# Tuning an antibody against an AraC family regulator

The target is an AraC family transcriptional regulator from Enterobacteriaceae.

Target sequence: SPEAIKNSLAVAFLTKIIYQWICLMHAVGKKDPQRRQIEKLIATLHASLQQRWSVADMAATIPCSEAWLRRLFLRYTGKTPKEYYLNARLDLALSLLKQ

Starting Fv, with heavy (HC) and light (LC) chains each numbered sequentially: VH: EVQLVESGGGLVQPGGSLRLSCAASGFTVDDYVIHWVRQAPGKGLEWVGWIDPYTDETDYADSVKGRFTISADTSKNTAYLQMNSLRAEDTAVYYCARDAGYIDYWGQGTLVTVSS VL: DIQMTQSPSSLSASVGDRVTITCRASQDDSYFFAWYQQKPGKAPKLLIYSTDTLASGVPSRFSGSGSGTDFTLTISSLQPEDFATYYCQQEDERTFTFGQGTKVEIK

In silico complex, binder last:
Amino acid sequence: SPEAIKNSLAVAFLTKIIYQWICLMHAVGKKDPQRRQIEKLIATLHASLQQRWSVADMAATIPCSEAWLRRLFLRYTGKTPKEYYLNARLDLALSLLKQ
Amino acid sequence: EVQLVESGGGLVQPGGSLRLSCAASGFTVDDYVIHWVRQAPGKGLEWVGWIDPYTDETDYADSVKGRFTISADTSKNTAYLQMNSLRAEDTAVYYCARDAGYIDYWGQGTLVTVSS
Amino acid sequence: DIQMTQSPSSLSASVGDRVTITCRASQDDSYFFAWYQQKPGKAPKLLIYSTDTLASGVPSRFSGSGSGTDFTLTISSLQPEDFATYYCQQEDERTFTFGQGTKVEIK
Repeated sequence: SPEAIKNSLAVAFLTKIIYQWICLMHAVGKKDPQRRQIEKLIATLHASLQQRWSVADMAATIPCSEAWLRRLFLRYTGKTPKEYYLNARLDLALSLLKQ
Repeated sequence: EVQLVESGGGLVQPGGSLRLSCAASGFTVDDYVIHWVRQAPGKGLEWVGWIDPYTDETDYADSVKGRFTISADTSKNTAYLQMNSLRAEDTAVYYCARDAGYIDYWGQGTLVTVSS
Repeated sequence: DIQMTQSPSSLSASVGDRVTITCRASQDDSYFFAWYQQKPGKAPKLLIYSTDTLASGVPSRFSGSGSGTDFTLTISSLQPEDFATYYCQQEDERTFTFGQGTKVEIK
């Protein structure tokens, strides 16, 4: 069915992103713990992009203040947490539509 | 085109108060932490405090806690430093600076002189 | 409470010299380290962030290194425009600390 194919492709896409994140964490996390924290959160966000995430929810996952989270997201991604999350959801949606 | 412009510096007597402004252009202040950093004449840089204008969260150096207050008005794209109970050792050029994960832009500074 | 000890406080050097400035943090678990240049009457300018990353527009003769508590700014071949005061900076989650500065003067 079209729905089953769509779900299988989404799982494959997410699995690839999670695997790439795990490899990056092992290479980088030993030298930069703050980067590791952000990359772990990013992996969690990508695994549950359909769930609504506030900036407060994101900060609570680490845990840390929203101000610290904003500074770390800007440092390591060039985007605020909100901007990053919205872009990630848009990218996923576009990827699914092209299939 | 990112700019920060401080204003409000001047001469004030000990025990007095003064309010500094940091007007931002080329970016929206509520996306970034804004720092205040001061430099006494002939001396080094001293961090004063920061604000996250999105949450109004702040923190301060111990030397100014209880006397200085940082605030922001996002509708005017401006941060403020309210300085109360001023002392001679508060005499300095006061800078505001944008934090995008690291401090990337500084204003020109405004001189505050605390003298009887 | 993080304290920064920057050395030397001043140095004299000639154009073409290799210059090394060091900072020592009081705590081993510093999260972020940066270097700034300041010329008289001007605001500071970012040189290095994240210990060893050059800020945009900064010449490649500047480099940063370090780990743990010891950090170094190096100018490989000093130029006339490099005579300035240099500051290190580090942070924890809530507070920021600058070193006391190193003035680089012409010999």

All structures and binding effects described here come from computational prediction, not laboratory measurement.

## Mutant 1

Problem: How does HC W50T + HC A100I + LC Y31R compare with the starting design?

Solution: Predicted affinity is far lower. Originally, HC W50 rests against target A67, and LC Y31 hydrogen-bonds through its backbone to target Q34. Losing these aromatic rings may hurt, but the mutant cannot be placed reliably.

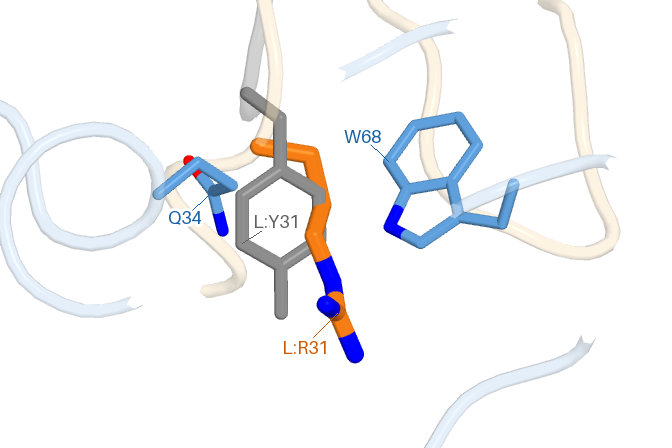
LC Y31R with target Q34 and W68, showing the old side chain in gray, the new in orange and target residues in blue. Dashes in these pictures mark polar contacts in a single prediction; the text follows the consensus of the predictions, so the two can differ.

## Mutant 2

Problem: What does HC D52W + HC A100F + LC E93I do?

Solution: It scores far below the starting design, which remains the current lead. Its placement is uncertain, but tryptophan cannot reproduce the salt bridge from HC D52 to target R70, a plausible cost.

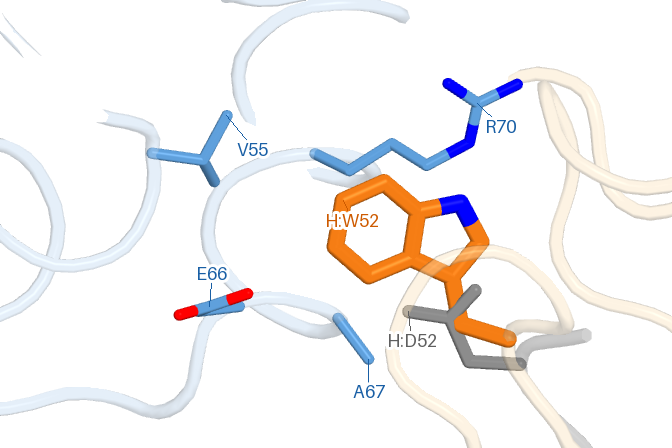
HC D52W with target E66, A67 and R70.

## Mutant 3

Problem: How does HC Y54R + LC S50T fare?

Solution: It comes out ahead in the prediction and becomes the current lead. LC T50 gains packing against target R75. HC R54 still touches target R70, while bringing positive charge near both R70 and K82. The added packing may outweigh that repulsion, though neither substitution is tested alone.

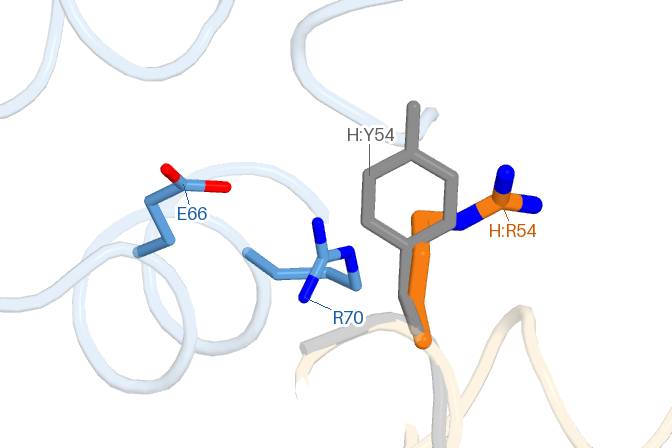
HC Y54R with target E66 and R70.

## Mutant 4

Problem: What follows from HC D31E + LC D52E?

Solution: The modelled interaction gets much weaker. The longer acid at HC 31 only grazes target T80, where aspartate packed, and the antibody shifts. LC 52 has no stable contact either way. Preserving charge evidently need not preserve fit.

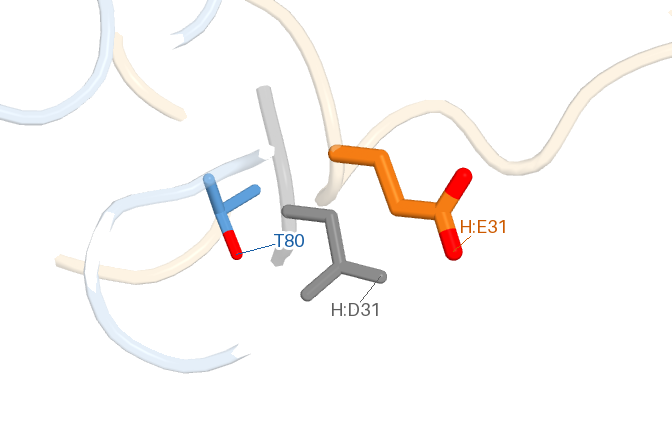
HC D31E with target T80.

## Mutant 5

Problem: Where does LC F32Y + LC E93L + LC F96A rank?

Solution: It falls far behind in the prediction. LC Y32 and L93 keep their predecessors' contacts with target R75 and W68. However, LC 96 and HC D99 stop packing against target R71, suggesting that the LC F96 ring helps seat this arginine.

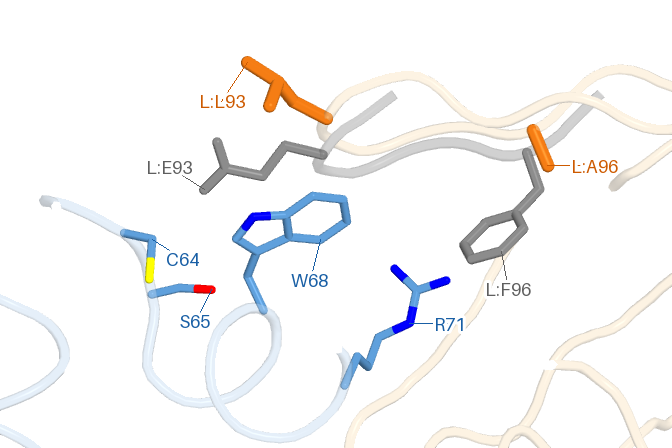
LC E93L + LC F96A with target S65, W68 and R71.

## Mutant 6

Problem: Does HC D52I + HC R54G + LC F32L help or hurt?

Solution: It underperforms in silico. Target R70 loses its salt bridge to HC 52 and its packing with HC 54, while LC 32 moves from target R75 to D32. The antibody repositions, and its new contacts apparently fail to compensate.

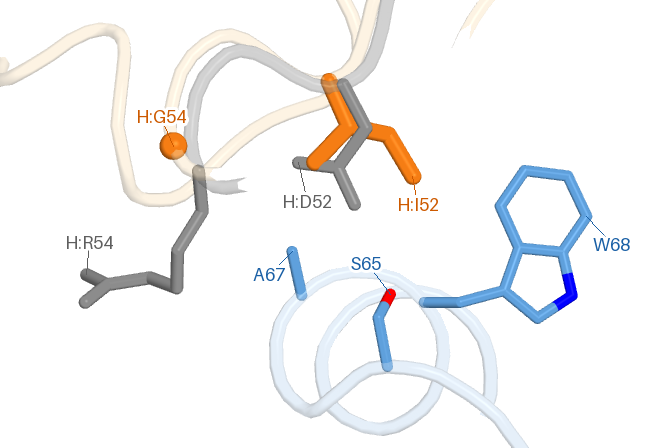
HC D52I + HC R54G with target S65, A67 and W68, the old binder overlaid on the new pose.

## Mutant 7

Problem: What is the effect of HC D99E + LC F32Y?

Solution: Predicted affinity is much lower. HC E99 forms salt bridges with target R71 and R75 but gives up packing against R71, and LC Y32 loses hold of R75. Close fit may matter more here than extra charge pairing.

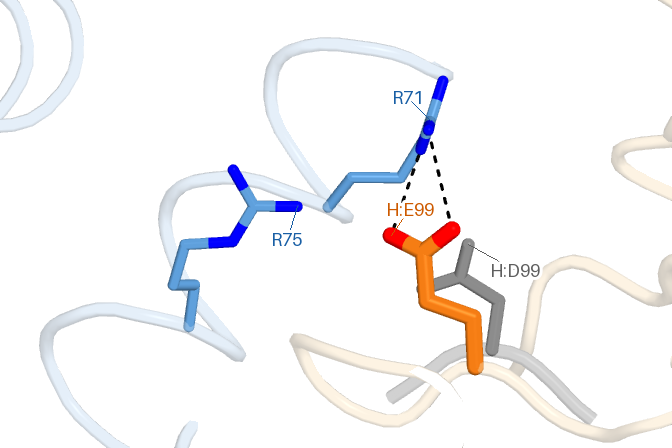
HC D99E with target R71 and R75.

## Mutant 8

Problem: How does HC V33W + LC D92S compare with the current lead?

Solution: It outperforms the lead in silico and replaces it. Valine packed only against target R71, whereas tryptophan also covers A67 and W68 and hydrogen-bonds to the A67 backbone. LC 92 merely loses a glancing contact with target W68. The broad indole ring is the likelier contributor, though its effect is not isolated.

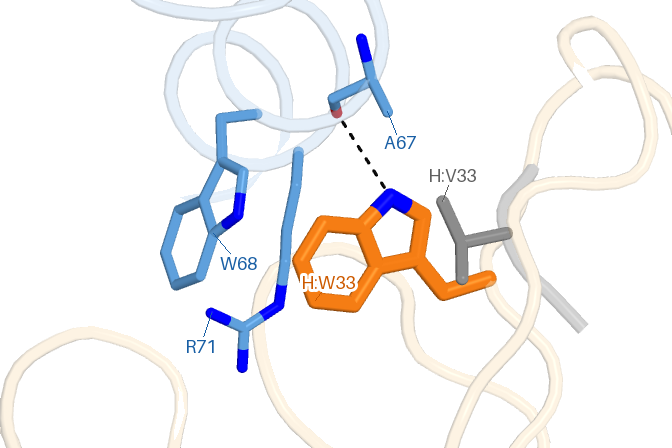
HC V33W with target A67, W68 and R71.

## Mutant 9

Problem: What happens with HC W50Y + HC E57V + HC G101E?

Solution: The modelled interaction gets far weaker, and no dependable structure emerges. Valine cannot make the side-chain hydrogen bond from HC E57 to target S65. The other substitutions may disturb HC W50's packing against target W68 and HC G101's backbone hydrogen bond to target R75.

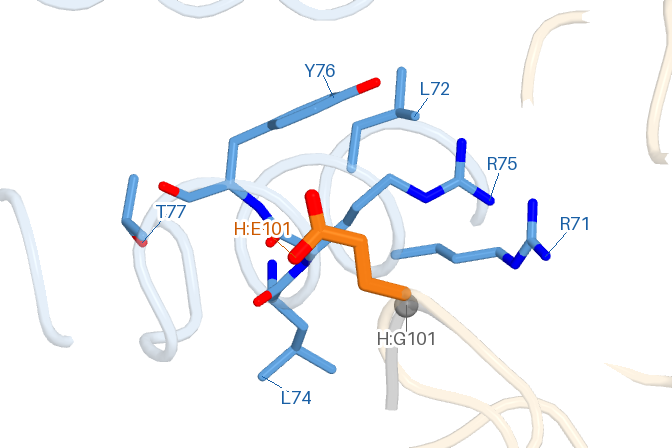
HC G101E overlaid on the earlier pose, with target R71, L74 and R75.

## Mutant 10

Problem: How does HC D31I + HC G101I perform?

Solution: It scores far below the current lead, with no trustworthy placement. In the lead, HC D31 touches target T80 and the HC G101 backbone bonds to target R75. A branched side chain replacing glycine might obstruct that close approach.

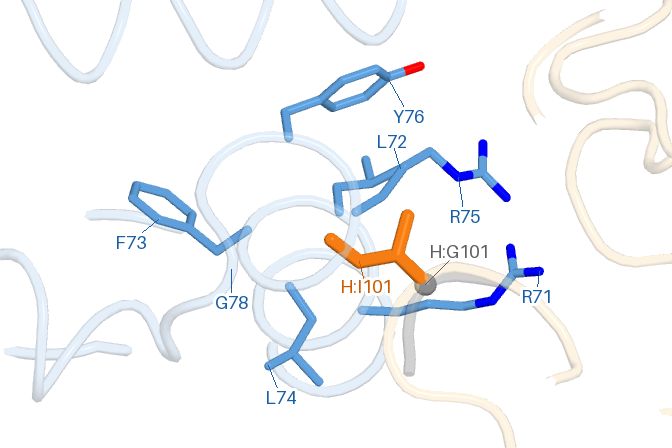
HC G101I overlaid on the earlier pose, with target R71, L74 and R75.

## Mutant 11

Problem: Which way does HC D31Y + HC Y32L move the prediction?

Solution: Predicted affinity is far lower. These positions leave target T80 and L74 for H46 and A43 as the antibody relocates. The original pair may help hold it at its site.

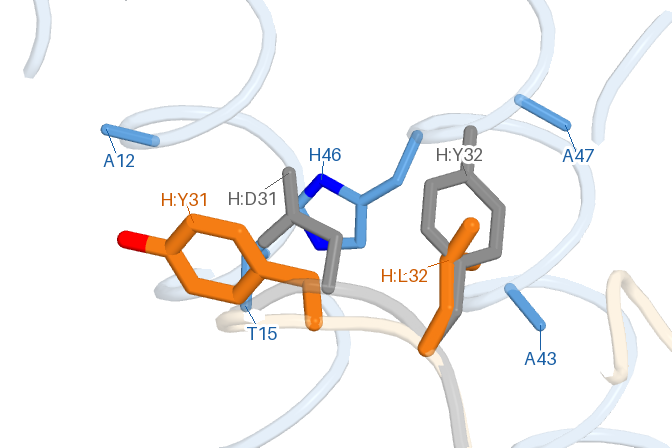
HC D31Y + HC Y32L with target A43 and H46, the old binder overlaid on the new pose.

## Mutant 12

Problem: What results from HC W33L + HC R54D + HC A100R?

Solution: It comes out behind in the prediction. HC D54 gains a salt bridge to target R70, while HC R100 only skims the surface. HC L33 retains target R71 but loses the hydrogen bond to A67 and the packing against A67 and W68, which may outweigh the improved charge match.

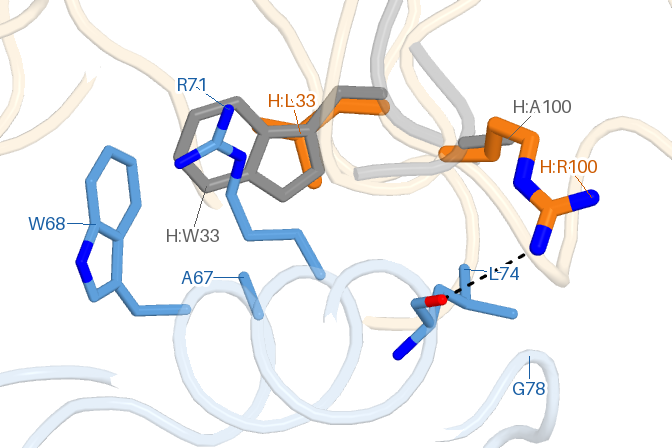
HC W33L + HC A100R with target A67, W68, R71 and L74.

## Mutant 13

Problem: How does LC F32L + LC F96W fare?

Solution: The modelled interaction gets weaker. LC W96 maintains contact with target R71, but LC L32 only brushes target R75, where phenylalanine packed. HC W50 and LC R94 also release target W68, suggesting a looser fit overall.

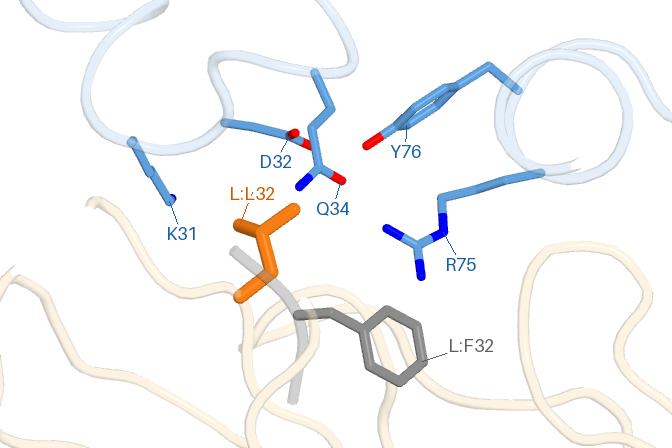
LC F32L with target D32, Q34 and R75.

## Mutant 14

Problem: What does HC R54K + HC D99M do?

Solution: It greatly underperforms in silico, and its position on the target is unresolved. Lysine preserves the charge at HC 54, but methionine cannot replace HC D99's salt bridge to target R71, making that the likelier cause.

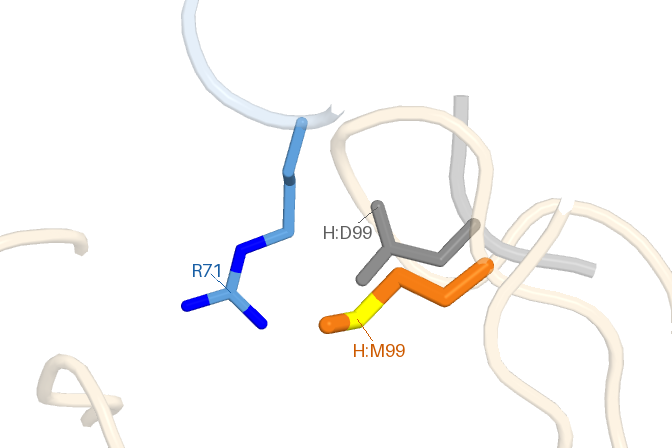
HC D99M with target R71.

## Mutant 15

Problem: Where does HC Y32D + HC D52P rank?

Solution: It scores far below the current lead. HC 32 stops packing against target L74, HC 52 loses its salt bridge to target R70, and the antibody shifts, separating HC E57 from target S65. Proline may also distort the loop.

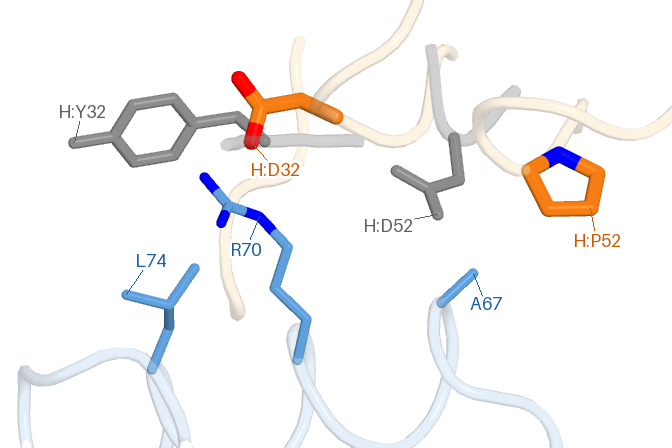
HC Y32D + HC D52P with target A67, R70 and L74.

## Mutant 16

Problem: What is the effect of HC V29F + LC D29I + LC F32Y?

Solution: Predicted affinity is higher, making this the current lead. LC Y32 leaves target R75 to lie along the target's D32, P33 and Q34, hydrogen-bonding to D32 and the Q34 backbone. Neither HC 29 nor LC 29 makes lasting target contact, before or after. Since LC F32Y lacks these bonds in mutants 5 and 7, any benefit probably depends on the surrounding residues.

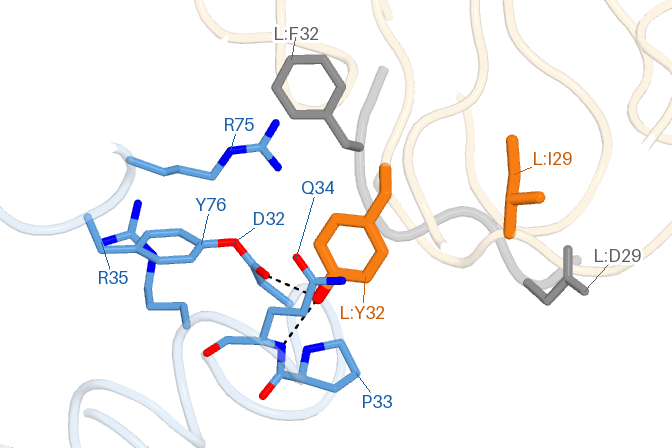
LC D29I + LC F32Y with target D32, P33, Q34 and R75.

## Mutant 17

Problem: Does HC T55S + LC E91D + LC R94K help or hurt?

Solution: Predicted affinity is about the same, so the current lead stays. LC D91 preserves the salt bridges to target R71 and R75 and adds packing against R71. LC K94 settles against target W68, while HC 55 remains peripheral. The added packing brings no clear gain.

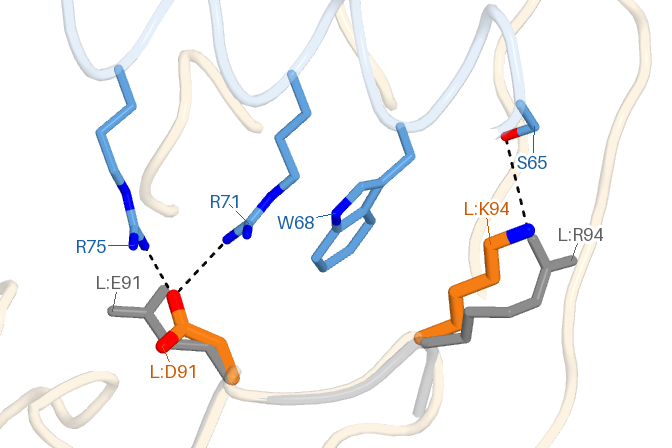
LC E91D + LC R94K with target W68, R71 and R75.

## Mutant 18

Problem: How does LC D52S + LC E91D + LC R94K perform?

Solution: It comes out roughly level in the prediction and is not kept. LC D91 and K94 behave as in mutant 17, and LC 52 still lacks stable contact. New hydrogen bonds link LC S30 to target K31 and LC S92 to target Q34, so contacts alone do not explain the tie.

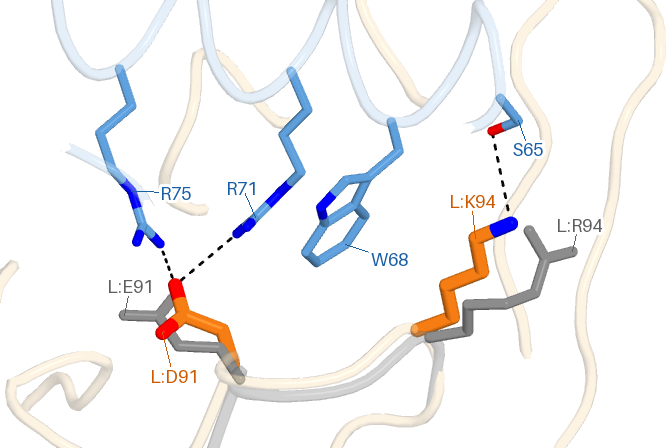
LC E91D + LC R94K with target S65, W68, R71 and R75.

## What this target wants from a binder

The best design is mutant 16, which scores far above the start in the prediction. It carries HC V29F + HC V33W + HC Y54R + LC D29I + LC F32Y + LC S50T, and its interface is modelled with confidence.

Final sequence: VH: EVQLVESGGGLVQPGGSLRLSCAASGFTFDDYWIHWVRQAPGKGLEWVGWIDPRTDETDYADSVKGRFTISADTSKNTAYLQMNSLRAEDTAVYYCARDAGYIDYWGQGTLVTVSS VL: DIQMTQSPSSLSASVGDRVTITCRASQDISYYFAWYQQKPGKAPKLLIYTTDTLASGVPSRFSGSGSGTDFTLTISSLQPEDFATYYCQQESERTFTFGQGTKVEIK

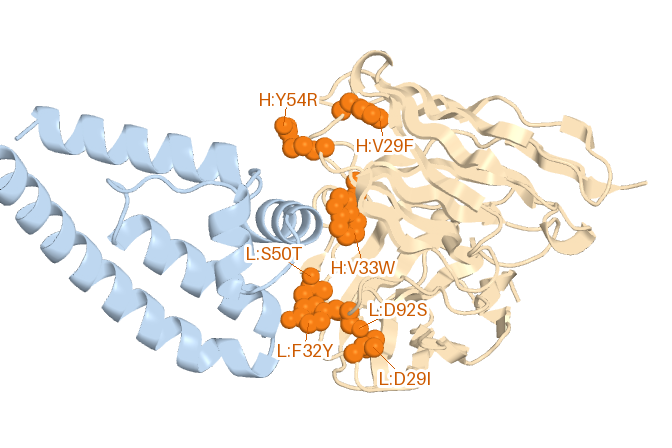
The final complex, with the target pale blue, the binder pale orange and side chains that differ from the start as orange spheres.

The predictions favor acids facing the target's helical arginines: HC D52 at R70, HC D99 at R71, and glutamate or aspartate at LC 91 for R71 and R75. Around them, they favor aromatic packing: HC W33 across target A67, W68 and R71, HC W50 at A67, HC Y32 at L74, and LC F96 at R71. In a suitable setting, LC Y32 extends the interface to target D32 through Q34. They also favor retaining HC D31 beside target T80, HC E57 beside S65, and a glycine at HC 101 beside R75.

The predictions disfavor removing the central acids, shrinking the contacting aromatics, or enlarging HC A100 and G101, and an added salt bridge does not guarantee a gain. Because every mutant combines substitutions, these preferences for individual positions remain inferences.